A phenylalanine sits on a loop of the target, between a proline and an aspartate, so that ring surfaces and a negative charge lie side by side. The target is a predicted phage recombinase of the RecA/RadA family from Alphaproteobacteria, possibly just one domain of it, and the binder was a helical miniprotein of 76 residues.

Target: MATNFIQPGDTLTIPAPFDVLSGGIVIAGNIVGIAQGDALAGADLDVKTSGVWTLSKVGADDIELGAPLYWDDSAELVTITATDNTRLGTAAEAAGASVGSVAVKLIQL

Starting binder: SPEAFFSTRQYRVRFYRSTARREGLPYTNQQIKQFIRDVDNGRPPPGNALEFVREAGRRMRRVEREFVERLRARLQ

Here is the predicted structure of the unmutated complex.
């Protein structure tokens, strides 16, 4: 076992910055992660900031394993397009054009 | 910084959008962006969206204050 393994999942408890549903992307300043439950804005919310998550992607994108991935908040999709989007993580699998989802390894900002 | 994020139009759009979805209101992203632009320019929201915009705005300012206070406390 690699000695640099710490533990599965880093979870931060924060006040929800907006209304969220479980599995939704949470971006608040330098915090980027996945909501672990439903929360109204202001309520305590557990956000997972690490791990590999299956997320919806821009179908036209042809994603290679290891590609940097971004969150397009207007489309609510993962994309390879960096412009105007938030760095989310790295592709943990290839996902070609017309595929609707991709595994993303979250990056801590 | 987290404080800079709460000032962004992106955050404000996300806040209003998420609130509208939870309340079952069918505002589009473009309508929400226009509401925020009108508020920033000192213009009243349209009458049919007035209460939504006022309430969501009050909620957003409260949440921002609470988030900043919680973050500040953790850094001390």
């Amino acid at each position: 076992m690699a000695t640099n393994f710490i533990q599965p999942g880093d979870t931060l408890t924060i006040p929800a910055p907006f209304d969220v549903l479980s599995g939704g992307i949470v971006i608040a300043g330098n915090i980027v992660g996945i909501a672990q439950g439903d929360a109204l804005a202001g309520a305590d919310l557990d956000v997972k900031t690490s791990g590999v998550w299956t997320l919806s992607k821009v179908g036209a994108d042809d994603i290679e394993l290891g590609a940097p991935l971004y969150w397009d908040d207007s489309a609510e999709l993962v994309t390879i397009t960096a412009t105007d989007n938030t760095r989310l993580g790295t592709a943990a699998e290839a996902a070609g054009a017309s595929v609707g989802s991709v595994a993303v390894k979250l990056i801590q900002l | 910084s987290p404080e800079a994020f709460f000032s962004t139009r992106q955050y404000r759009v996300r806040f209003y959008r998420s609130t509208a979805r939870r309340e079952g209101l069918p505002y589009t992203n473009q309508q929400i962006k226009q509401f925020i632009r009108d508020v920033d320019n000192g213009r009243p929201p349209p009458g049919n969206a007035l209460e939504f915009v006022r309430e969501a705005g009050r909620r957003m300012r409260r949440v921002e204050r609470e988030f900043v206070e919680r973050l500040r406390a953790r850094l001390q």

Every structure and every effect on binding described here was computed, and none was measured.

That phenylalanine, the target's Phe18, faced the binder's second helix, while the fourth helix lay along the target's Ile14, Pro15 and Pro17. Binder arginines reached the target's acidic Asp19, Asp44, Asp73 and Glu76. Each round added mutations to the baseline, meaning the best design so far.

Round 1 introduced P2S and R70N, and the predicted result was looser binding. Binder position 2 had no lasting contact either way. Arg70, on the fourth helix, had rested against the target's Pro15 and formed a salt bridge with its Asp44. The short, neutral asparagine kept only the proline contact, so the missing charge pair was a likely cause. The starting design remained the baseline.

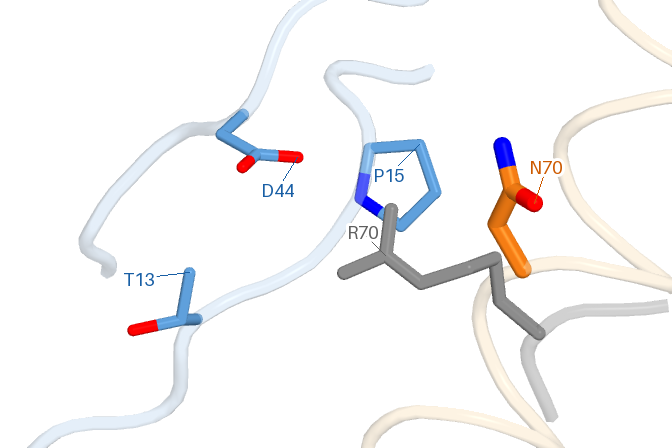
R70N near the target's Thr13, Pro15 and Asp44, with the old side chain gray, the new one orange and target residues blue. Each close-up shows one of several predicted models, with close polar atoms joined by dashes; some don't hold up in repeat predictions, and the text doesn't count them.

In round 2, R14Y, F15L and R59M greatly decreased the binder's predicted affinity and were dropped. The variant could not be placed reliably on the target. Arg14 had paired with the target's Asp73, Arg59 with its Asp19, and Phe15 had lain against its Pro17, Phe18 and Ala41. Two charges and an aromatic ring went at once, so the blame could not be divided.

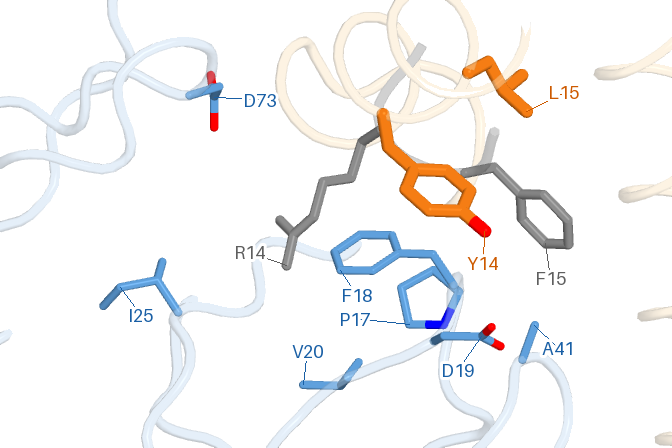
R14Y and F15L among the target's Pro17, Phe18, Asp19, Ile25, Ala41 and Asp73.

With P2Q and Y11M in place in round 3, modelled binding was far weaker than for the baseline, which stood. No dependable binding arrangement emerged. Pro2 had been idle at the interface, but Tyr11, on the second helix, had covered the target's Pro17 and Phe18 and hydrogen-bonded to the Pro17 backbone. Methionine has neither ring nor hydroxyl, making Y11M the likelier culprit.

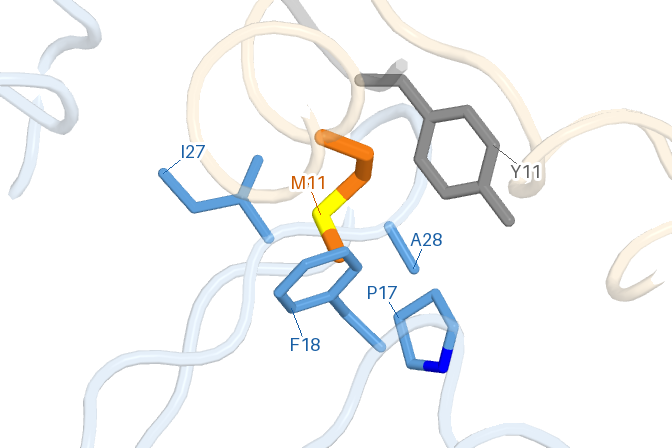
Y11M beside the target's Pro17, Phe18, Ile27 and Ala28.

The outcome of Q10K and R62E in round 4 was a predicted gain in binding. Gln10, on the second helix, had made no persistent contact, whereas the longer lysine hydrogen-bonded to the backbone of the target's Asp84. Position 62 stayed off the target. The new bond may explain the gain, though the pair was not separated. Both mutations entered the baseline.

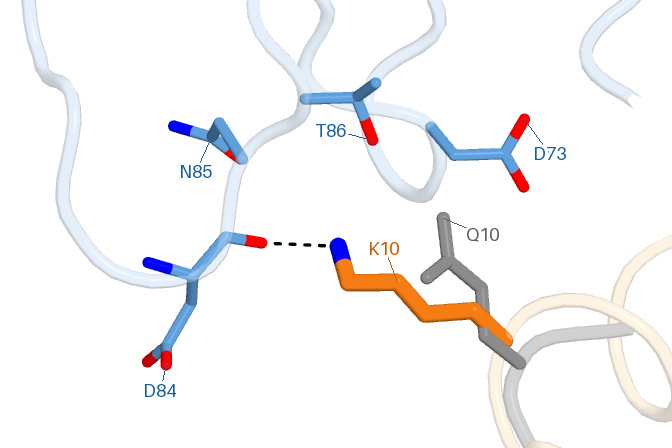
Q10K with the target's Asp73, Asp84, Asn85 and Thr86.

Following T19S and E23L in round 5, the complex showed improved binding in the prediction, and both were kept. Binder residue 19 only grazed the target's Asp19, as threonine or as serine, and residue 23 had no regular partner. The contacts did not explain this gain.

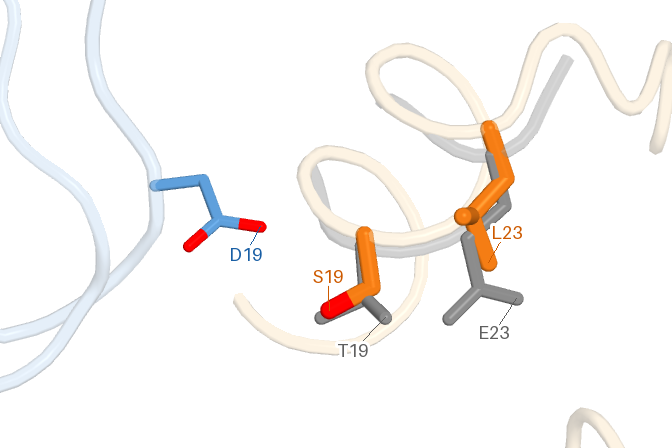
T19S and E23L near the target's Asp19.

With F5W, S18T, N29D and E66L in round 6, the binder was predicted to outbind the baseline, and all four were carried forward. On the first helix, Trp5 met the target's Ile27 as well as the Ala28 and Gly29 that Phe5 had touched in the baseline. Glu66 had merely brushed the target's Gly42, but Leu66 settled against both Gly42 and Pro15, and the neighboring binder Phe67 regained contact with the target's Ile14 and Ala28. Thr18 and Asp29 gave up backbone hydrogen bonds to the target's Asp19 and Ser74, respectively. Added nonpolar contact plausibly outweighed those losses.

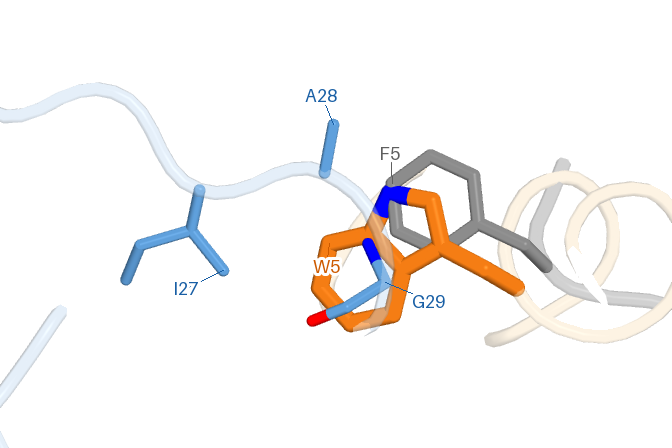
F5W against the target's Ile27, Ala28 and Gly29.

Round 7 brought R14H, F15P, V63W and L66Q, and predicted binding became much looser, so none was retained. The complex had no trustworthy geometry. Histidine lacks the reach and steady charge with which Arg14 had engaged the target's Asp73, and proline tends to break a helix. Tryptophan may also have been too bulky where Val63 had fitted against the target's Pro17 and Ala41, while glutamine made position 66 polar again.

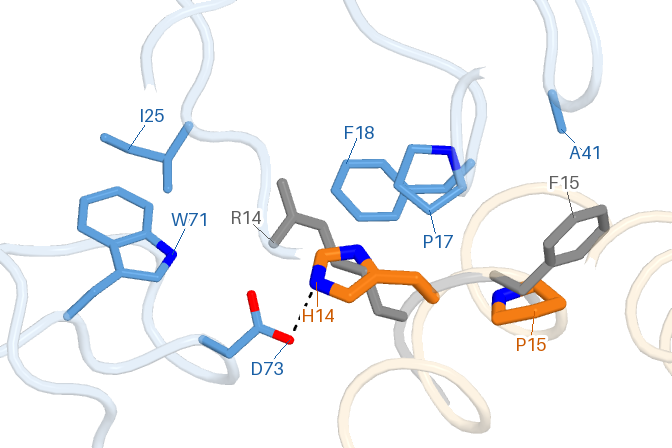
R14H and F15P with the target's Pro17, Phe18, Ile25, Ala41, Trp71 and Asp73.

In round 8, R17M, S19N, R21Y and R22E sharply decreased the computed affinity, leaving the baseline as it was. The binder's position became uncertain. Arg17, Arg21 and Arg22 had formed salt bridges along the second helix with the target's Asp73, Glu76 and Asp19, respectively. Removing those charges, and reversing the last, probably spoiled the match to this acidic surface.

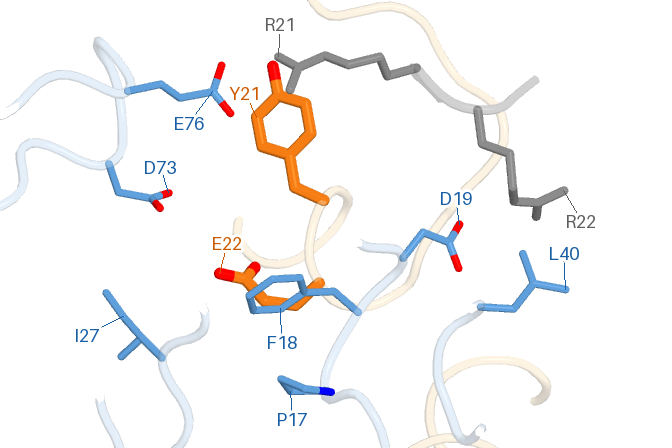
R22E and R21Y, overlaid on the earlier design's pose, with target residues including Asp19, Leu40, Asp73 and Glu76.

With Q30E, A56S and R59K in round 9, predicted binding was about the same as for the baseline, and they were not adopted. Binder positions 30 and 56 lay away from the interface. Lys59 lost the arginine's salt bridge to the target's Asp19, but leaned on its Ala41 and hydrogen-bonded to that residue's backbone. One interaction seemed to compensate for the other.

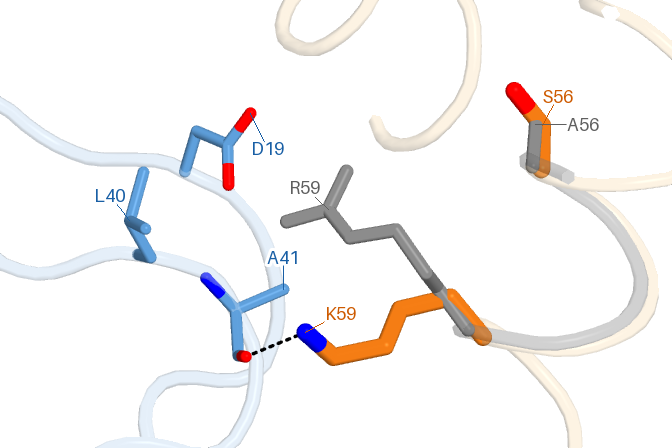
R59K and A56S near the target's Asp19, Leu40 and Ala41.

The outcome of R21L and R22N in round 10 was a large predicted loss of binding, and both were discarded. Leu21 had no hold on the target, where arginine had paired with Glu76. Asn22 still touched the target's Asp19 but lost the salt bridge and the contact with its Leu40, and binder Arg14 let go of the target's Ile25 backbone. Length and positive charge apparently mattered in this stretch.

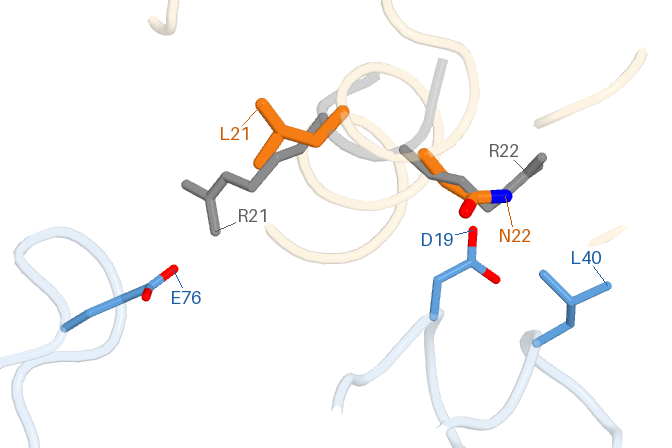
R22N and R21L facing the target's Asp19, Leu40 and Glu76.

Following R14K, R22A and L66R in round 11, the modelled complex showed impaired binding, and the baseline was unchanged. Lys14 preserved the salt bridge to the target's Asp73 and the contact with its Phe18, but not arginine's hydrogen bond to the Ile25 backbone. Ala22 could neither pair with the target's Asp19 nor reach its Leu40. Arg66 traded leucine's packing for a hydrogen bond to the target's Gly42 backbone. Any of these could have contributed.

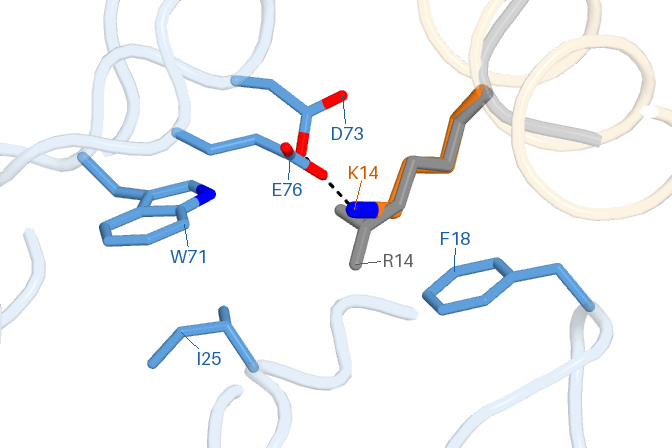
R14K among the target's Phe18, Ile25, Trp71, Asp73 and Glu76.

With I32L and R37D in round 12, the binder was expected to match the baseline, so neither was taken up. Both positions, on the third helix, stayed clear of the target before and after. That probably explained why even a charge reversal made no real difference.

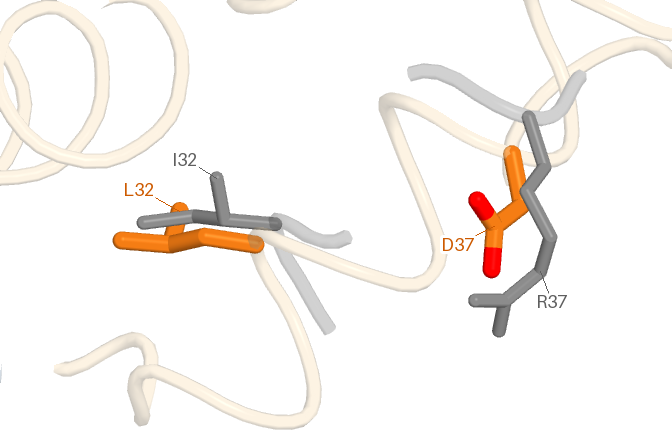
I32L and R37D, with no target residue near enough to be drawn.

Round 13 introduced P2I, W5F and V63T, and the prediction was tighter binding, making this the new baseline. Ile2 lightly touched the target's Ala28 and Gly29, which proline had not. Phe5 covered the same target residues as tryptophan, so the larger ring was evidently unnecessary. Thr63, similar in shape to valine, stayed against the target's Pro17 and Ala41, while Leu66 slipped off its Pro15. These small shifts gave no clear reason for the gain.

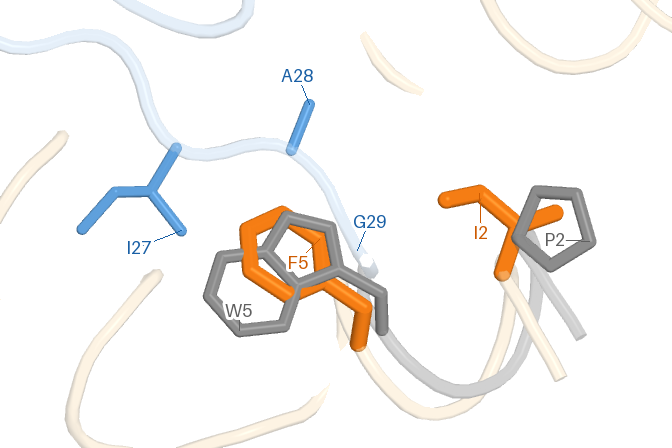
W5F and P2I beside the target's Ile27, Ala28 and Gly29.

In round 14, K10Y, F15Y and L66F greatly decreased the predicted affinity and were set aside. Tyr10 lost lysine's hydrogen bond to the target's Asp84 backbone. Tyr15 still met the target's Pro17, Phe18 and Ala41, and Phe66 still met its Gly42. The added hydroxyl at position 15 may have suited its nonpolar surroundings poorly, but the contacts hardly accounted for so large a drop.

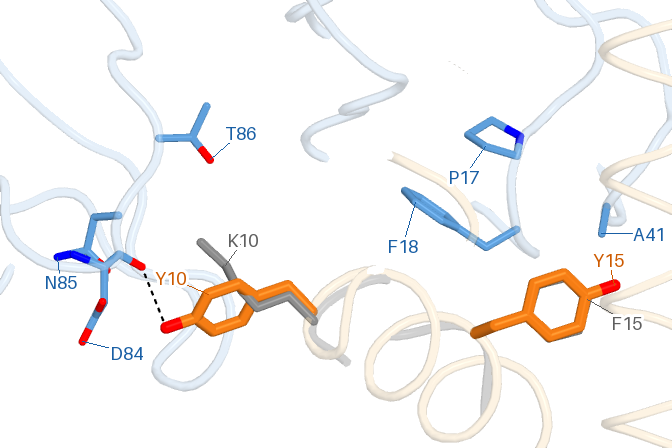
F15Y and K10Y with the target's Pro17, Phe18, Ala41, Asp84, Asn85 and Thr86.

With F5Y, Y11V and R59F in round 15, computed binding was far weaker than for the baseline, which was kept. No credible docking was found. Valine is too short to copy Tyr11's coverage of the target's Pro17 and Phe18, and its side chain cannot hydrogen-bond. Phe59 also removed the charge facing the target's Asp19, and Tyr5 added a polar group to the ring that had lain by its Ile27.

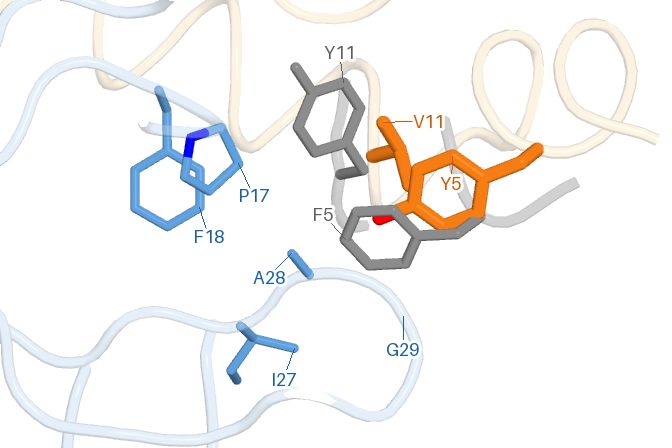
F5Y and Y11V, overlaid on the earlier design's pose, with the target's Pro17, Phe18, Ile27, Ala28 and Gly29.

The outcome of Y11L and T63E in round 16 was a steep predicted loss of binding, and the pair was rejected. The binder's placement was again unreliable. Leucine, like methionine and valine, lacked the ring and hydroxyl of Tyr11, though no replacement there was tested alone. Glutamate also put a charge where Thr63 had nestled against the target's nonpolar Pro17 and Ala41.

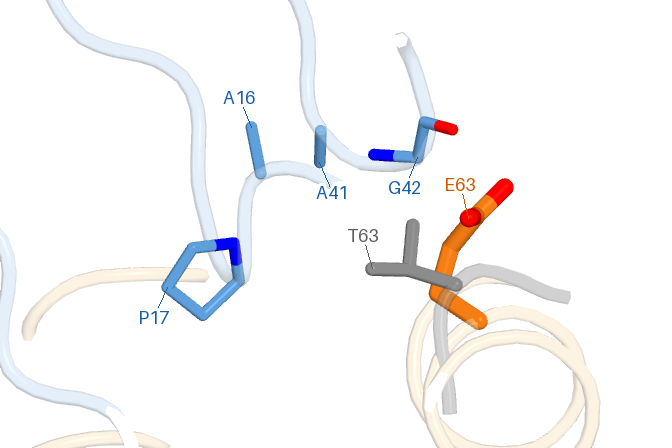
T63E near the target's Ala16, Pro17, Ala41 and Gly42.

Following K10P, R17K, R59M and F67L in round 17, the complex showed badly impaired binding in the prediction, and the baseline held. Pro10 lost the bond to the target's Asp84, and Met59 the salt bridge to its Asp19. Lys17, although still positive, exchanged salt bridges with the target's Asp73 and Glu76 for a hydrogen bond to its Ser74 backbone. Leu67 kept the target's Ile14 and Pro15 but swapped Ala28 for Pro17. The accumulated polar losses were a plausible cause.

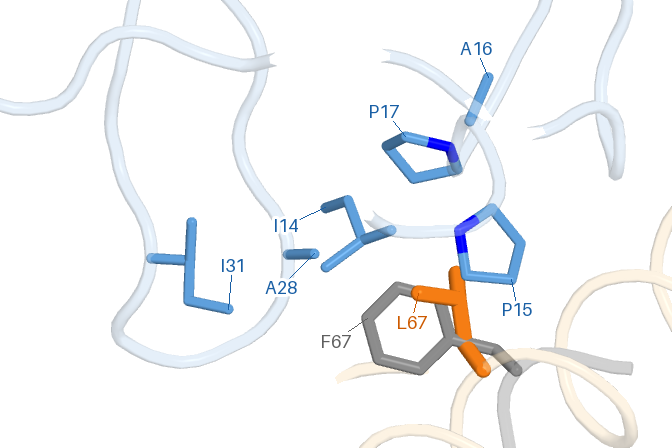
F67L among the target's Ile14, Pro15, Ala16, Pro17, Ala28 and Ile31.

With F15L, R22K and L66V in round 18, the binder was predicted to fall far short of the baseline and was not pursued. Leu15 only skimmed the target's Pro17 and Phe18 and lost its Ala41, suggesting that leucine underfilled the ring's space. Lys22 touched the target's Leu40 but no longer paired with its Asp19. Val66 contacted the target's Pro15 instead of Gly42.

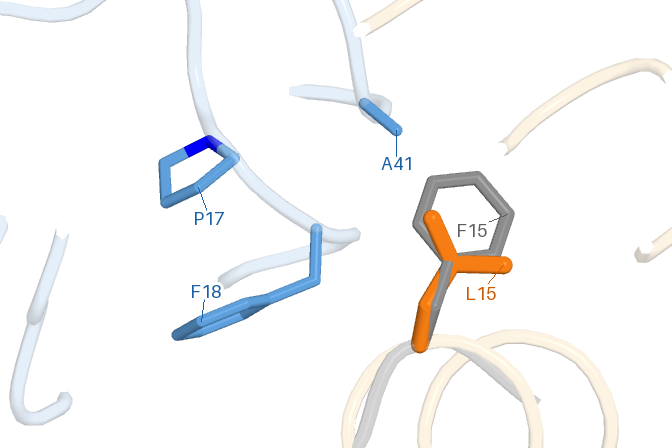
F15L facing the target's Pro17, Phe18 and Ala41.

Round 19 introduced R14D and R59I, and predicted binding was looser, so the baseline stayed. Asp14 still touched the target's Phe18, but lost the bond to its Ile25 backbone and set a negative charge beside its Asp73. Ile59 gave up the salt bridge to the target's Asp19 and only brushed its Ala41. Binder Lys10 took over pairing with Asp73 as Arg17 lost its own salt bridge there, which may have softened the loss.

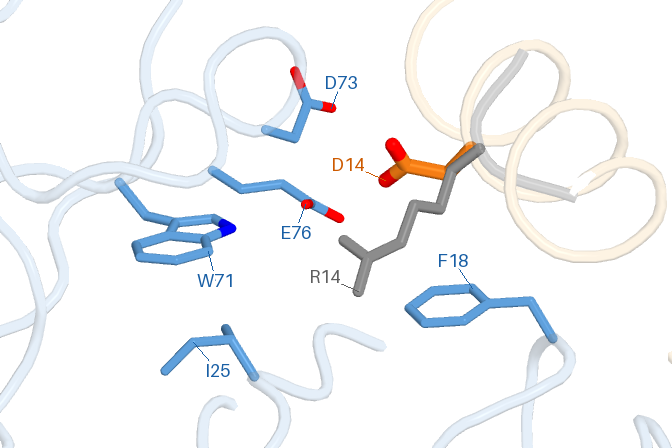
R14D with the target's Phe18, Ile25, Trp71, Asp73 and Glu76.

The best design overall was therefore the one from round 13, with a confidently modelled interface and far better predicted binding than the start. It carried P2I, Q10K, S18T, T19S, E23L, N29D, R62E, V63T and E66L.

Final binder: SIEAFFSTRKYRVRFYRTSARRLGLPYTDQQIKQFIRDVDNGRPPPGNALEFVREAGRRMRETERLFVERLRARLQ

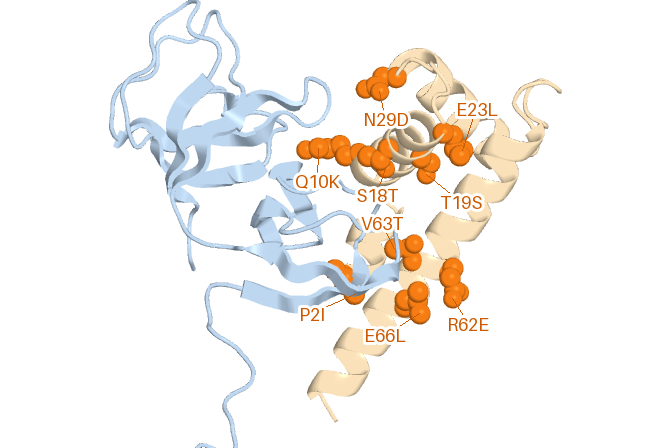
The whole final complex, with the target pale blue, the binder pale orange and side chains that differ from the start as orange spheres.

Although mutations always came in groups, the predictions favored a consistent pattern. At the center, they favored the binder's Tyr11 and Phe15 over the target's Pro17 and Phe18, with the tyrosine also bonding to the backbone. Around these they favored an aromatic ring at binder position 5 against the target's Ile27 to Gly29, a compact, uncharged residue at 63 against its Pro17 and Ala41, and Leu66 and Phe67 along its Gly42, Ile14 and Pro15.

For the target's acidic residues, the predictions favored long, positive binder side chains: Arg14 and Arg17 for Asp73, Arg17 and Arg21 for Glu76, Arg22 for Asp19, Arg70 for Asp44, and Lys10 for the Asp84 backbone. Position 59 accepted arginine or lysine, but variants with lysine at 14, 17 or 22 fared worse. The changes to avoid, on these predictions, were replacing the central rings, putting proline into the second helix, adding bulk or charge at 63, and neutralizing or reversing the charges that faced the target's acids.